Binding a helical surface on a T5 Orf172 domain protein

A patch of hydrophobic side chains bordered by polar groups sets a binder two chemical tasks. It must cover the nonpolar surface closely, and it must offer partners to any amides, carboxylates and backbone groups that it shields from water along the way. The Bacteriophage T5 Orf172 DNA-binding domain-containing protein, from bacteria, presents such a site on its helices and adjoining loops, and the binder here is a 63-residue minibinder. All structures are computed rather than measured, so every effect on binding is a prediction.

Target sequence: MEEYKYNKIPLTPAIIEDLIIALLNGKTIKRDEIVKTVLEYHKNNGGLLPSSKDFPRSVKKALANLSKKGWVSNKSYGFWEVHKEDSPIVEGNDAQEEEATKEVEIPELAVYGSGSSAVYLYYFENYKKLALLQNKQTWPCKIGKSDSDPVIRILSQVSTALPEVPTIEYIIKTNDASLLETMLHSILKLKGKKVESSPGSEWFDTNPKEVIELIELVNKNLLDA

Starting binder sequence: QNLDFDYSKLTYDKLMKLIDESKNLTEEQKKEFKSELEYYFEKGMEEKYLKFAIIVLAAIVAF

Predicted structure:
Amino acid sequence: MEEYKYNKIPLTPAIIEDLIIALLNGKTIKRDEIVKTVLEYHKNNGGLLPSSKDFPRSVKKALANLSKKGWVSNKSYGFWEVHKEDSPIVEGNDAQEEEATKEVEIPELAVYGSGSSAVYLYYFENYKKLALLQNKQTWPCKIGKSDSDPVIRILSQVSTALPEVPTIEYIIKTNDASLLETMLHSILKLKGKKVESSPGSEWFDTNPKEVIELIELVNKNLLDA
Amino acid sequence: QNLDFDYSKLTYDKLMKLIDESKNLTEEQKKEFKSELEYYFEKGMEEKYLKFAIIVLAAIVAF
């Protein structure tokens, strides 16, 4: 069996470019699907996942480079056509990303616990800032689960449609994320902390420390018998 | 700090003790929770038992 060319190598803009062409040439596809396809293929074939700090910048750079070569084009908001074999002579389209790409500050990802699944917590930094300016200690936090690789799930969300980069506070690994998520959601709902105006059911008016303390309290009750 | 959530530690006897010791539950709630947990446990309904046990534990911890 042939080794994957990028085995044990983290994704770079150049590798992302190569994978987009290899996997998606001839297709018109949404950016988040491009990102998901590249990440899953790379990881499934033994490649290293990128750091969360660098990945959104790497995706943006890769798409810009392919566009300069005339091998991708943005046909509508969020849809990209990959067309290396239909590549005409590229006109001097100078809407390239020559300006320094603004750095996206993605915090160091804290990983706690152990197991095959995970519960994650993230929020939007501007909601935290607003809460603190209003002398509040809580803000809308998303508490969700992933039965597979939560890093791929979060990286896909960060890379595609969000109006700002979320602050990913931590991941808590566990053997059954559904049970831990249900536990946390139930406690927070009973405490009246569910954000009722959100379109999703996974948002709570809390903070990362409170959720950690809830897990510690649950564990204390489980051990004190 | 220990953030490993190990639900295997939520044994039947331990949960019954936690219900009895709870200050947040009325005596009728304690009876109802214990009865429903006992039913699932005796019938071997592991998934329903675990889901309900988690809800009961959440009620004990929330307050």
């Amino acid at each position: 069996m042939e080794e994957y060319k990028y085995n044990k190598i983290p994704l770079t803009p150049a590798i992302i470019e190569d994978l987009i062409i290899a996997l998606l040439n001839g297709k018109t596809i949404k950016r988040d699907e491009i990102v998901k396809t590249v990440l899953e293929y790379h990881k499934n074939n033994g490649g290293l996942l990128p750091s969360s700090k660098d990945f959104p910048r790497s995706v943006k750079k890769a798409l810009a480079n392919l566009s300069k070569k005339g091998w991708v084009s943005n046909k509508s908001y969020g849809f990209w056509e990959v067309h290396k074999e239909d590549s005409p002579i590229v006109e001097g389209n100078d809407a390239q990303e020559e300006e320094a790409t603004k750095e996206v500050e993605i915090p160091e990802l804290a990983v706690y616990g152990s197991g095959s699944s995970a519960v994650y917590l993230y929020y939007f930094e501007n909601y935290k800032k607003l809460a603190l300016l209003q002398n509040k200690q809580t803000w809308p936090c998303k508490i969700g689960k992933s039965d597979s690789d939560p890093v791929i799930r979060i990286l896909s969300q960060v890379s595609t449609a969000l109006p700002e980069v979320p602050t990913i506070e931590y991941i808590i690994k566990t053997n059954d994320a559904s049970l831990l998520e249900t536990m946390l959601h139930s406690i927070l709902k009973l405490k009246g902390k569910k954000v009722e105006s959100s379109p999703g059911s996974e948002w709570f008016d809390t903070n990362p420390k409170e959720v950690i303390e809830l897990i510690e309290l649950v564990n204390k009750n489980l051990l004190d018998a | 700090q220990n953030l490993d959530f190990d639900y295997s530690k939520l044994t039947y006897d331990k949960l019954m003790k936690l219900i009895d010791e709870s200050k947040n539950l009325t005596e009728e709630q304690k009876k109802e929770f214990k009865s429903e947990l006992e039913y699932y446990f005796e019938k071997g309904m592991e998934e329903k038992y675990l889901k309900f046990a988690i809800i009961v534990l959440a009620a004990i911890v929330a307050f």

At the start, the binder's third helix lays I54, L57, A58, V61 and A62 across a target surface that includes M183, I187 and V218. The binder's N-terminal loop runs alongside, placing F5 among target L179, L180 and M183, while its first helix meets the target's C-terminal end. Each trial mutates the best design so far, called the incumbent, and is judged against it. Mutations always refer to the binder.

Trial 1 makes E47R in the third helix, where the glutamate has no lasting contact with the target. Introducing E47R into the binder raises its predicted affinity. The arginine forms a salt bridge with target D176, and binder V61 gains contact with target N221, although binder F5 loses its backbone hydrogen bond to target T174. Replacing a negative charge with a positive one near a carboxylate is the likely benefit. The variant becomes the incumbent.

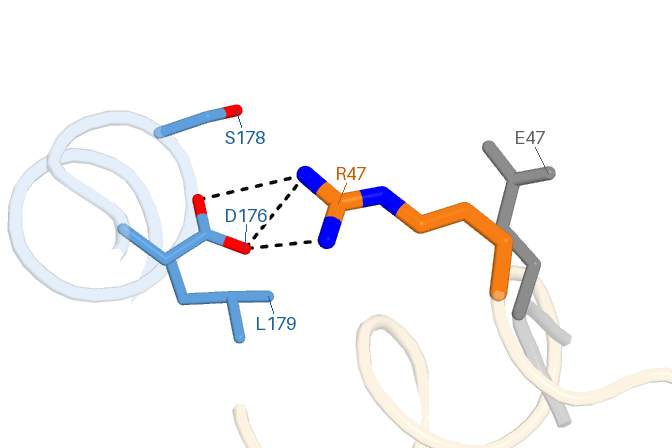
E47R beside target D176, S178 and L179, with the old side chain in gray, the new one in orange and target residues in blue. In every panel, a dashed line is a polar contact in that particular model; a bond that most other predictions lack is treated as absent in the text.

Trial 2 makes L10I+L18I. Binder L10, in the loop, rests against target L222, and L18, in the first helix, grazes target N221. The predicted outcome is a loss of binding. Both isoleucines touch target L222 and I18 also reaches A225, but binder F5 loses contact with target L179, V218 and L222. Branching nearer the backbone may disturb the packing around the phenylalanine, though neither mutation can be singled out. Both leucines stay.

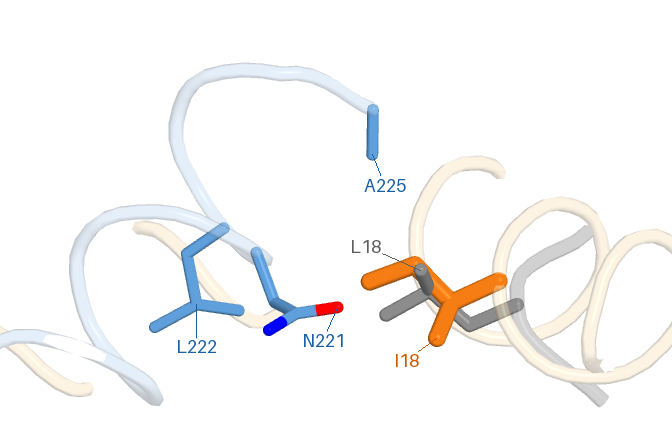
L18I with target N221, L222 and A225.

Trial 3 makes A58K+A59V in the third helix. A58 sits against target S186 and I187, while A59 only brushes target L190. What the pair does to modelled binding is weaken it greatly. The variant has no reliably predicted placement, so its contacts cannot be read. A long, charged lysine plausibly fails to fit where a methyl group meets the target helix, but the valine may contribute too. The incumbent stands.

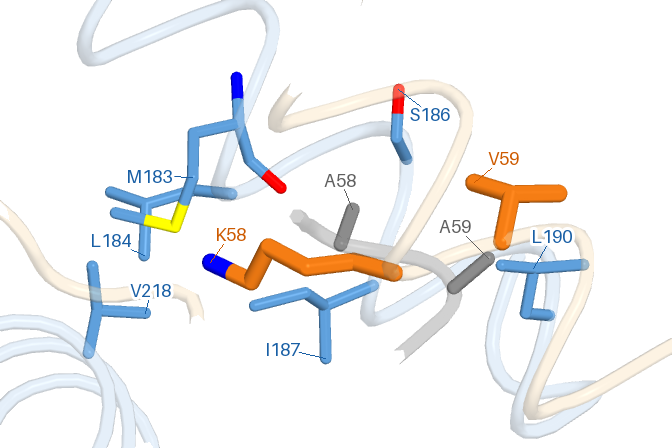
A58K+A59V laid onto the earlier design's pose, near target M183, S186, I187 and L190.

Trial 4 makes Y7S+E21N. The loop tyrosine lies against target D176 and L179, whereas E21, in the first helix, has no regular target partner. The Y7S+E21N variant shows better predicted binding. S7 hydrogen-bonds to target D176 through both backbone and side chain, and N21 stays out of contact. Binder F5 regains its bond to target T174 while losing V218 and L222, and binder D6 comes close to the like-charged target D176. A small hydroxyl side chain may let the loop settle against this polar edge, although an indirect effect of E21N cannot be excluded. Both mutations are carried forward.

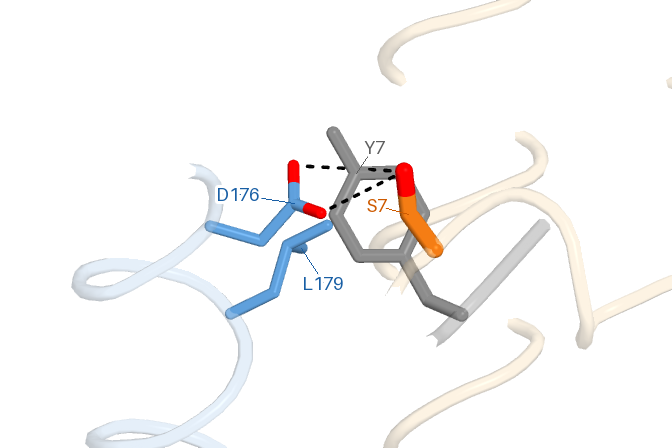
Y7S with target D176 and L179.

Trial 5 makes N2D+L18M. N2, in the loop, touches target N219 and forms a backbone hydrogen bond with it, and L18 now contacts target N221 and A225. The double substitution reduces predicted affinity. D2 scarcely reaches target N219, M18 keeps the leucine's partners, and binder K14 loses a hydrogen bond to the backbone of target A225. The missing hydrogen bonds could account for the decline, but the share of each mutation is unknown. Neither is kept.

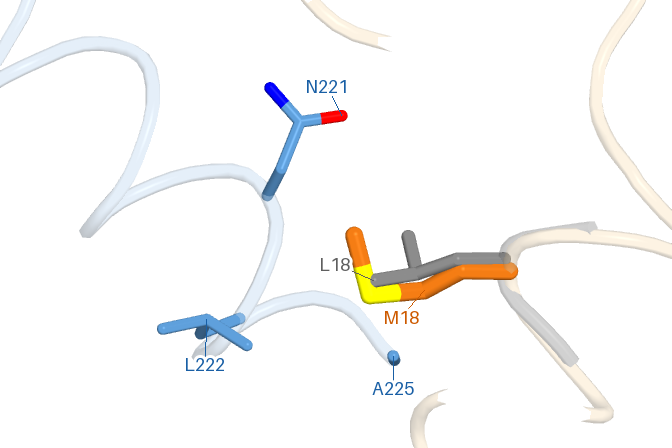
L18M with target N221, L222 and A225.

Trial 6 makes L3T+L50K. L3, in the loop, spreads over target Y112, I212, I215 and E216, and L50, in the third helix, touches target L179. From what the model says, L3T+L50K likely enhances binding. T3 retains only target Y112 and I212, and K50 still leans on L179. Binder D6 and S7 now hydrogen-bond to target N175, S7 gives up its backbone bond to target D176, and D6 is no longer close to that carboxylate. The gain may come from this rearranged loop, from added positive charge near an acidic edge, or from both. The pair joins the incumbent.

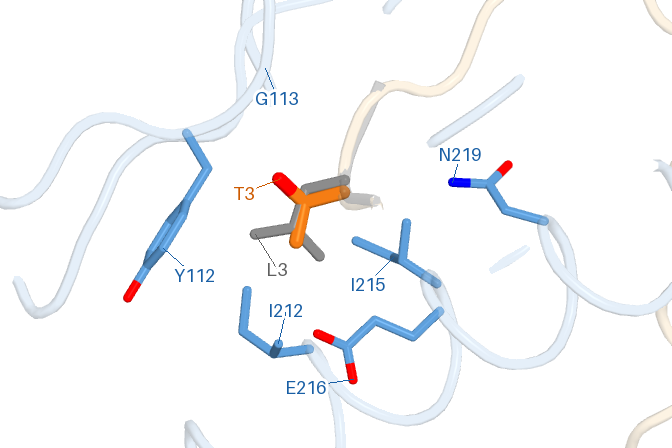
L3T with target Y112, I212, I215 and E216.

Trial 7 makes E38K+I54V. E38, in the second helix, makes no persistent target contact, while I54 covers target L179, T182 and M183. Introducing E38K+I54V keeps the predicted affinity about where it was. K38 remains off the interface, V54 reaches the same partners as isoleucine, and binder A62 adds a backbone hydrogen bond to target K191. Valine seems to preserve the packing that matters. The incumbent is retained.

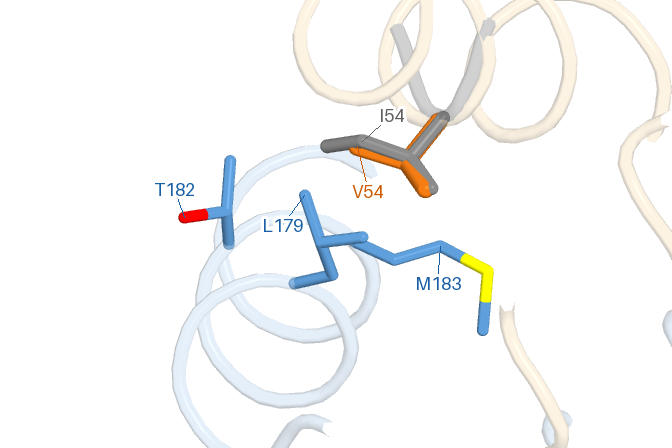
I54V with target L179, T182 and M183.

Trial 8 makes L18M+K50H, where the leucine touches target N221 and A225 and the lysine lies along target L179. The computed outcome is a large loss of binding. Yet M18 adds contact with target L222, H50 still meets L179, and binder A62 gains the bond to target K191, so the contacts do not explain the result. Histidine is mostly uncharged at neutral pH, and losing the lysine's charge may matter, but L18M also appears in the weaker predicted binder of trial 5. The pair is set aside.

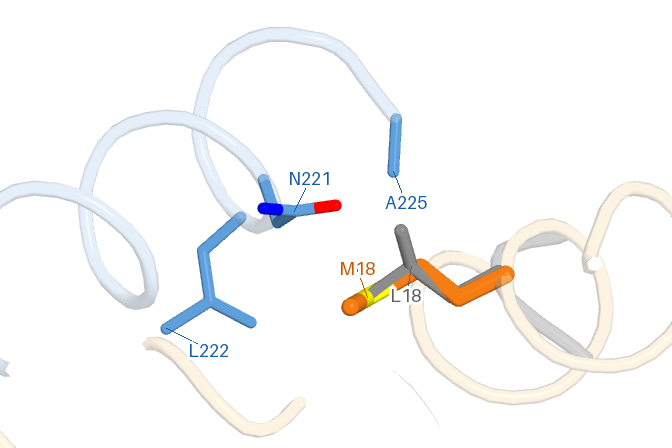
L18M beside target N221, L222 and A225.

Trial 9 makes T3I+S7T in the loop. T3 contacts target Y112 and I212, and S7 hydrogen-bonds to target N175. What T3I+S7T does to predicted binding is leave it essentially as is. I3 additionally reaches target E216, and T7 keeps the bonds to N175 while touching D176 and L179, though binder D6 loses its own bond to N175. Threonine probably preserves the serine's hydroxyl chemistry, and the extra packing brings no net benefit. The incumbent stays.

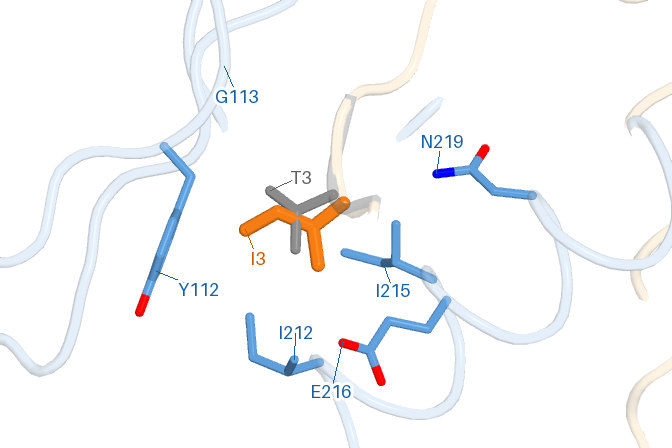
T3I with target Y112, I212 and E216.

Trial 10 makes T3M+S7Y, replacing the same threonine on target Y112 and I212 and the same serine at target N175. This variant shows much poorer modelled binding. M3 extends to target I215 and E216, and Y7 leaves N175 for D176 and L179. Binder D4 and D6 lose hydrogen bonds to target N219 and N175 respectively, and binder F5 trades target M183 for D176, V218 and L222. The bulkier pair appears to draw the loop away from its polar partners. That reading agrees with trial 4, although neither trial isolates position 7. Both mutations are dropped.

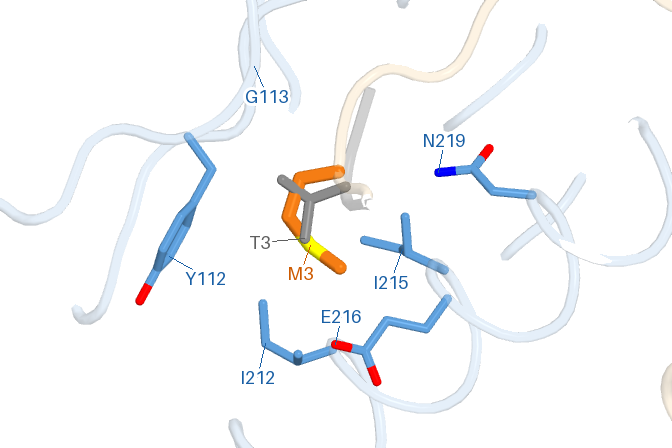
T3M with target Y112, I212, I215 and E216.

Trial 11 makes I54V alone, at the isoleucine that covers target L179, T182 and M183. The substitution is about neutral with respect to predicted affinity. Valine holds the same contacts, which suggests, as trial 7 does, that isoleucine's extra carbon is dispensable. The incumbent keeps I54.

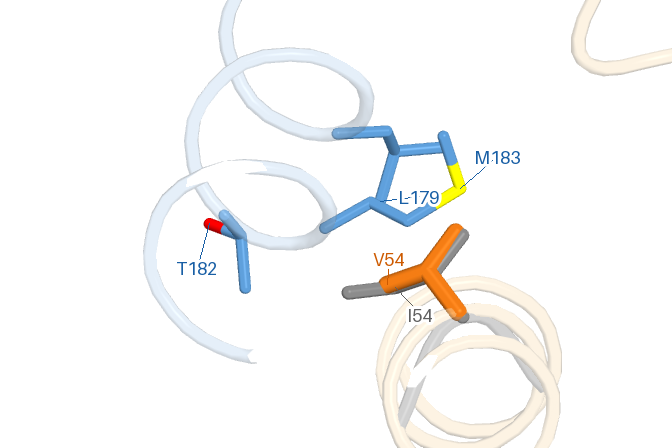
I54V beside target L179, T182 and M183.

Trial 12 makes F5L. The loop phenylalanine nestles among target L179, L180 and M183, with its backbone hydrogen-bonded to target T174. From what the model says, F5L likely diminishes binding by a wide margin. Leucine touches target L179, M183 and V218 but lacks the L180 contact and the T174 bond, and binder D6 and S7 both let go of target N175. Because this mutation stands alone, the effect belongs to position 5. The aromatic ring probably both fills the hydrophobic site and positions the neighbouring loop for hydrogen bonding. F5 stays.

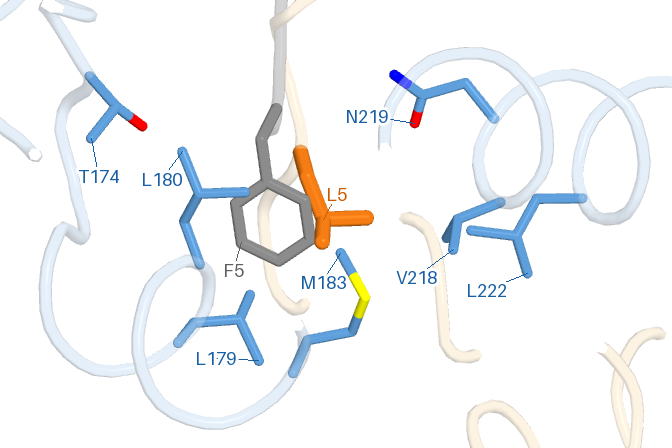
F5L with target T174, L179, L180, M183 and V218.

Trial 13 makes T3I+D6S. T3 rests on target Y112 and I212, and D6 hydrogen-bonds to target N175. Introducing the pair sharply lowers predicted affinity, and no dependable bound arrangement emerges. Since T3I is tolerated in trial 9, suspicion falls on D6S. The aspartate's bond to N175 also disappears in that trial without net cost, however, so D6 may have another role, perhaps in shaping the loop. The incumbent is unchanged.

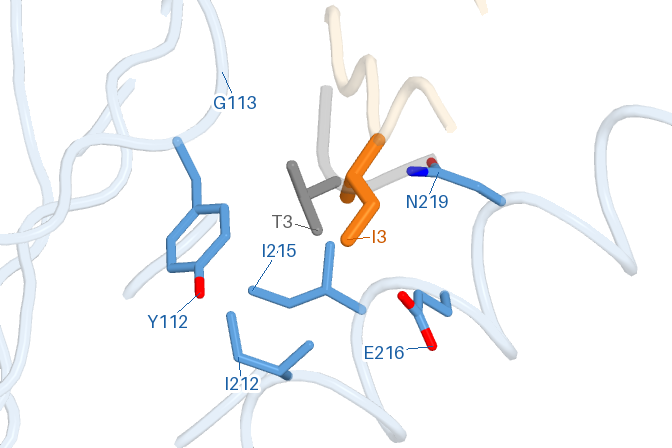
T3I laid onto the earlier design's pose, near target Y112, I212, I215 and E216.

Trial 14 makes K14R in the first helix. The lysine touches target A225 and hydrogen-bonds to the backbone of L222 and A225. The expected outcome is no real change in binding. Arginine keeps the L222 bond and the A225 contact but not the A225 bond, while binder F5 picks up target V218. Either cationic donor seems adequate at the end of this target helix. K14 is retained.

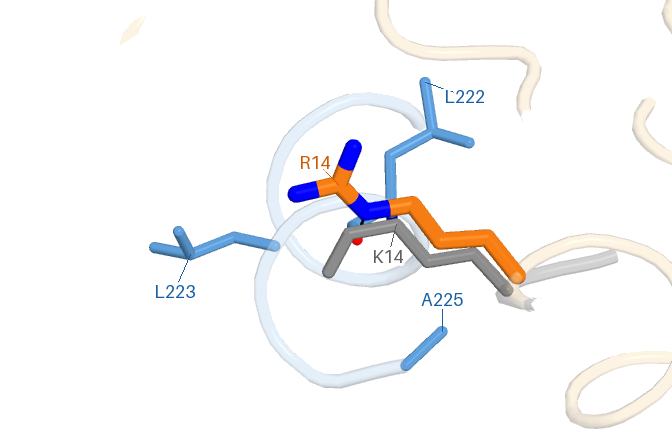
K14R with target L222, L223 and A225.

Trial 15 makes D6Y+I54Y, replacing the loop aspartate bonded to target N175 and the helix isoleucine on target L179, T182 and M183. What the pair does to computed binding is weaken it severely. The complex is too uncertain for contacts to be assigned. Tyrosine may be too large for a place that suits isoleucine or valine, and removing D6 may unsettle the loop, but the effects cannot be separated. Neither mutation is kept.

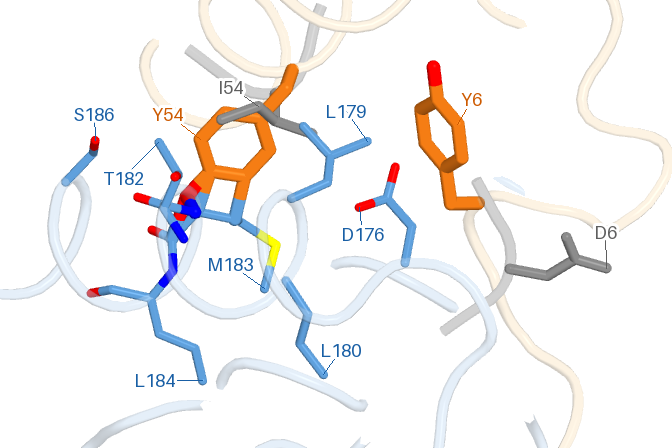
D6Y+I54Y with target D176, L179, T182 and M183.

Trial 16 makes K17R in the first helix, where the lysine lies against target A225. The K17R variant shows essentially unchanged predicted binding. Arginine forms a hydrogen bond to the backbone of A225, but at a chain end such a bond may do little more than replace one to water. The incumbent keeps K17.

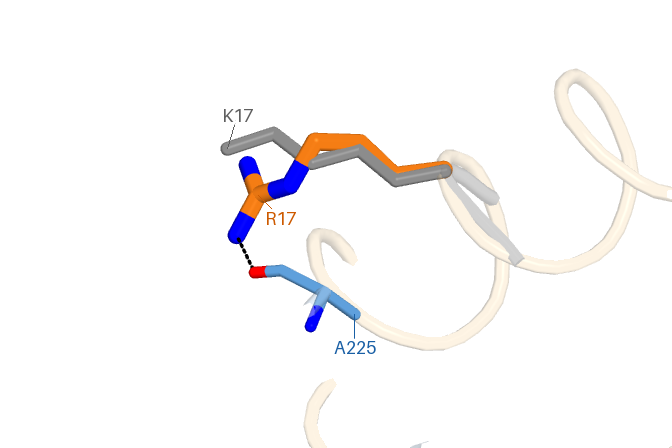
K17R with target A225.

The best design overall is the incumbent from trial 6, which carries L3T+Y7S+E21N+E47R+L50K. It is predicted to bind far better than the starting design, and its interface is modelled with confidence.

Final binder sequence: QNTDFDSSKLTYDKLMKLIDNSKNLTEEQKKEFKSELEYYFEKGMERKYKKFAIIVLAAIVAF

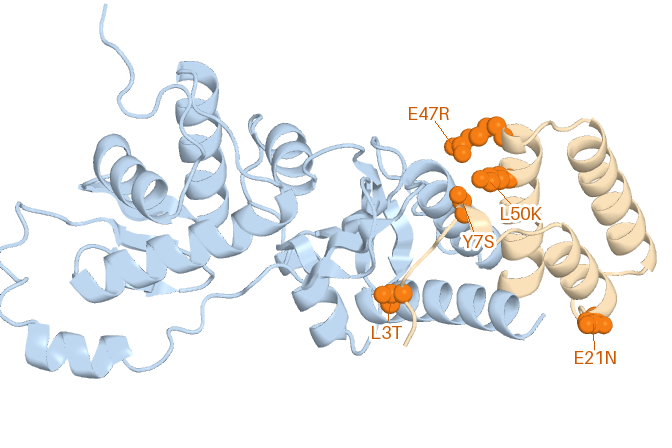
The whole final complex, with the target in pale blue, the binder in pale orange and the side chains that differ from the start as orange spheres.

The predictions favor a binder with a closely fitted hydrophobic centre. Binder position 5 calls for phenylalanine over leucine against target L179, L180 and M183, and position 54 takes isoleucine or valine. Binder L57, A58, V61 and A62 complete the nonpolar face. At the polar edge, the clearest preference is arginine at binder position 47, opposite target D176. Evidence from paired mutations also favors aspartate at binder position 6 and serine or threonine at 7, both facing target N175, along with threonine or isoleucine at 3 and lysine at 50. Lysine and arginine serve about equally at binder positions 14 and 17, beside the target's C-terminus.

The changes to avoid, with the caution that each was tried only in combination, are added bulk at binder positions 54, 58 and 59, methionine at 3 with tyrosine at 7, and the tested replacements of N2, D6, L10, L18 and K50. Extra contacts alone do not ensure better predicted binding. The favored design keeps its nonpolar face snug, its loop hydrogen-bonded and a positive charge beside the target's aspartate.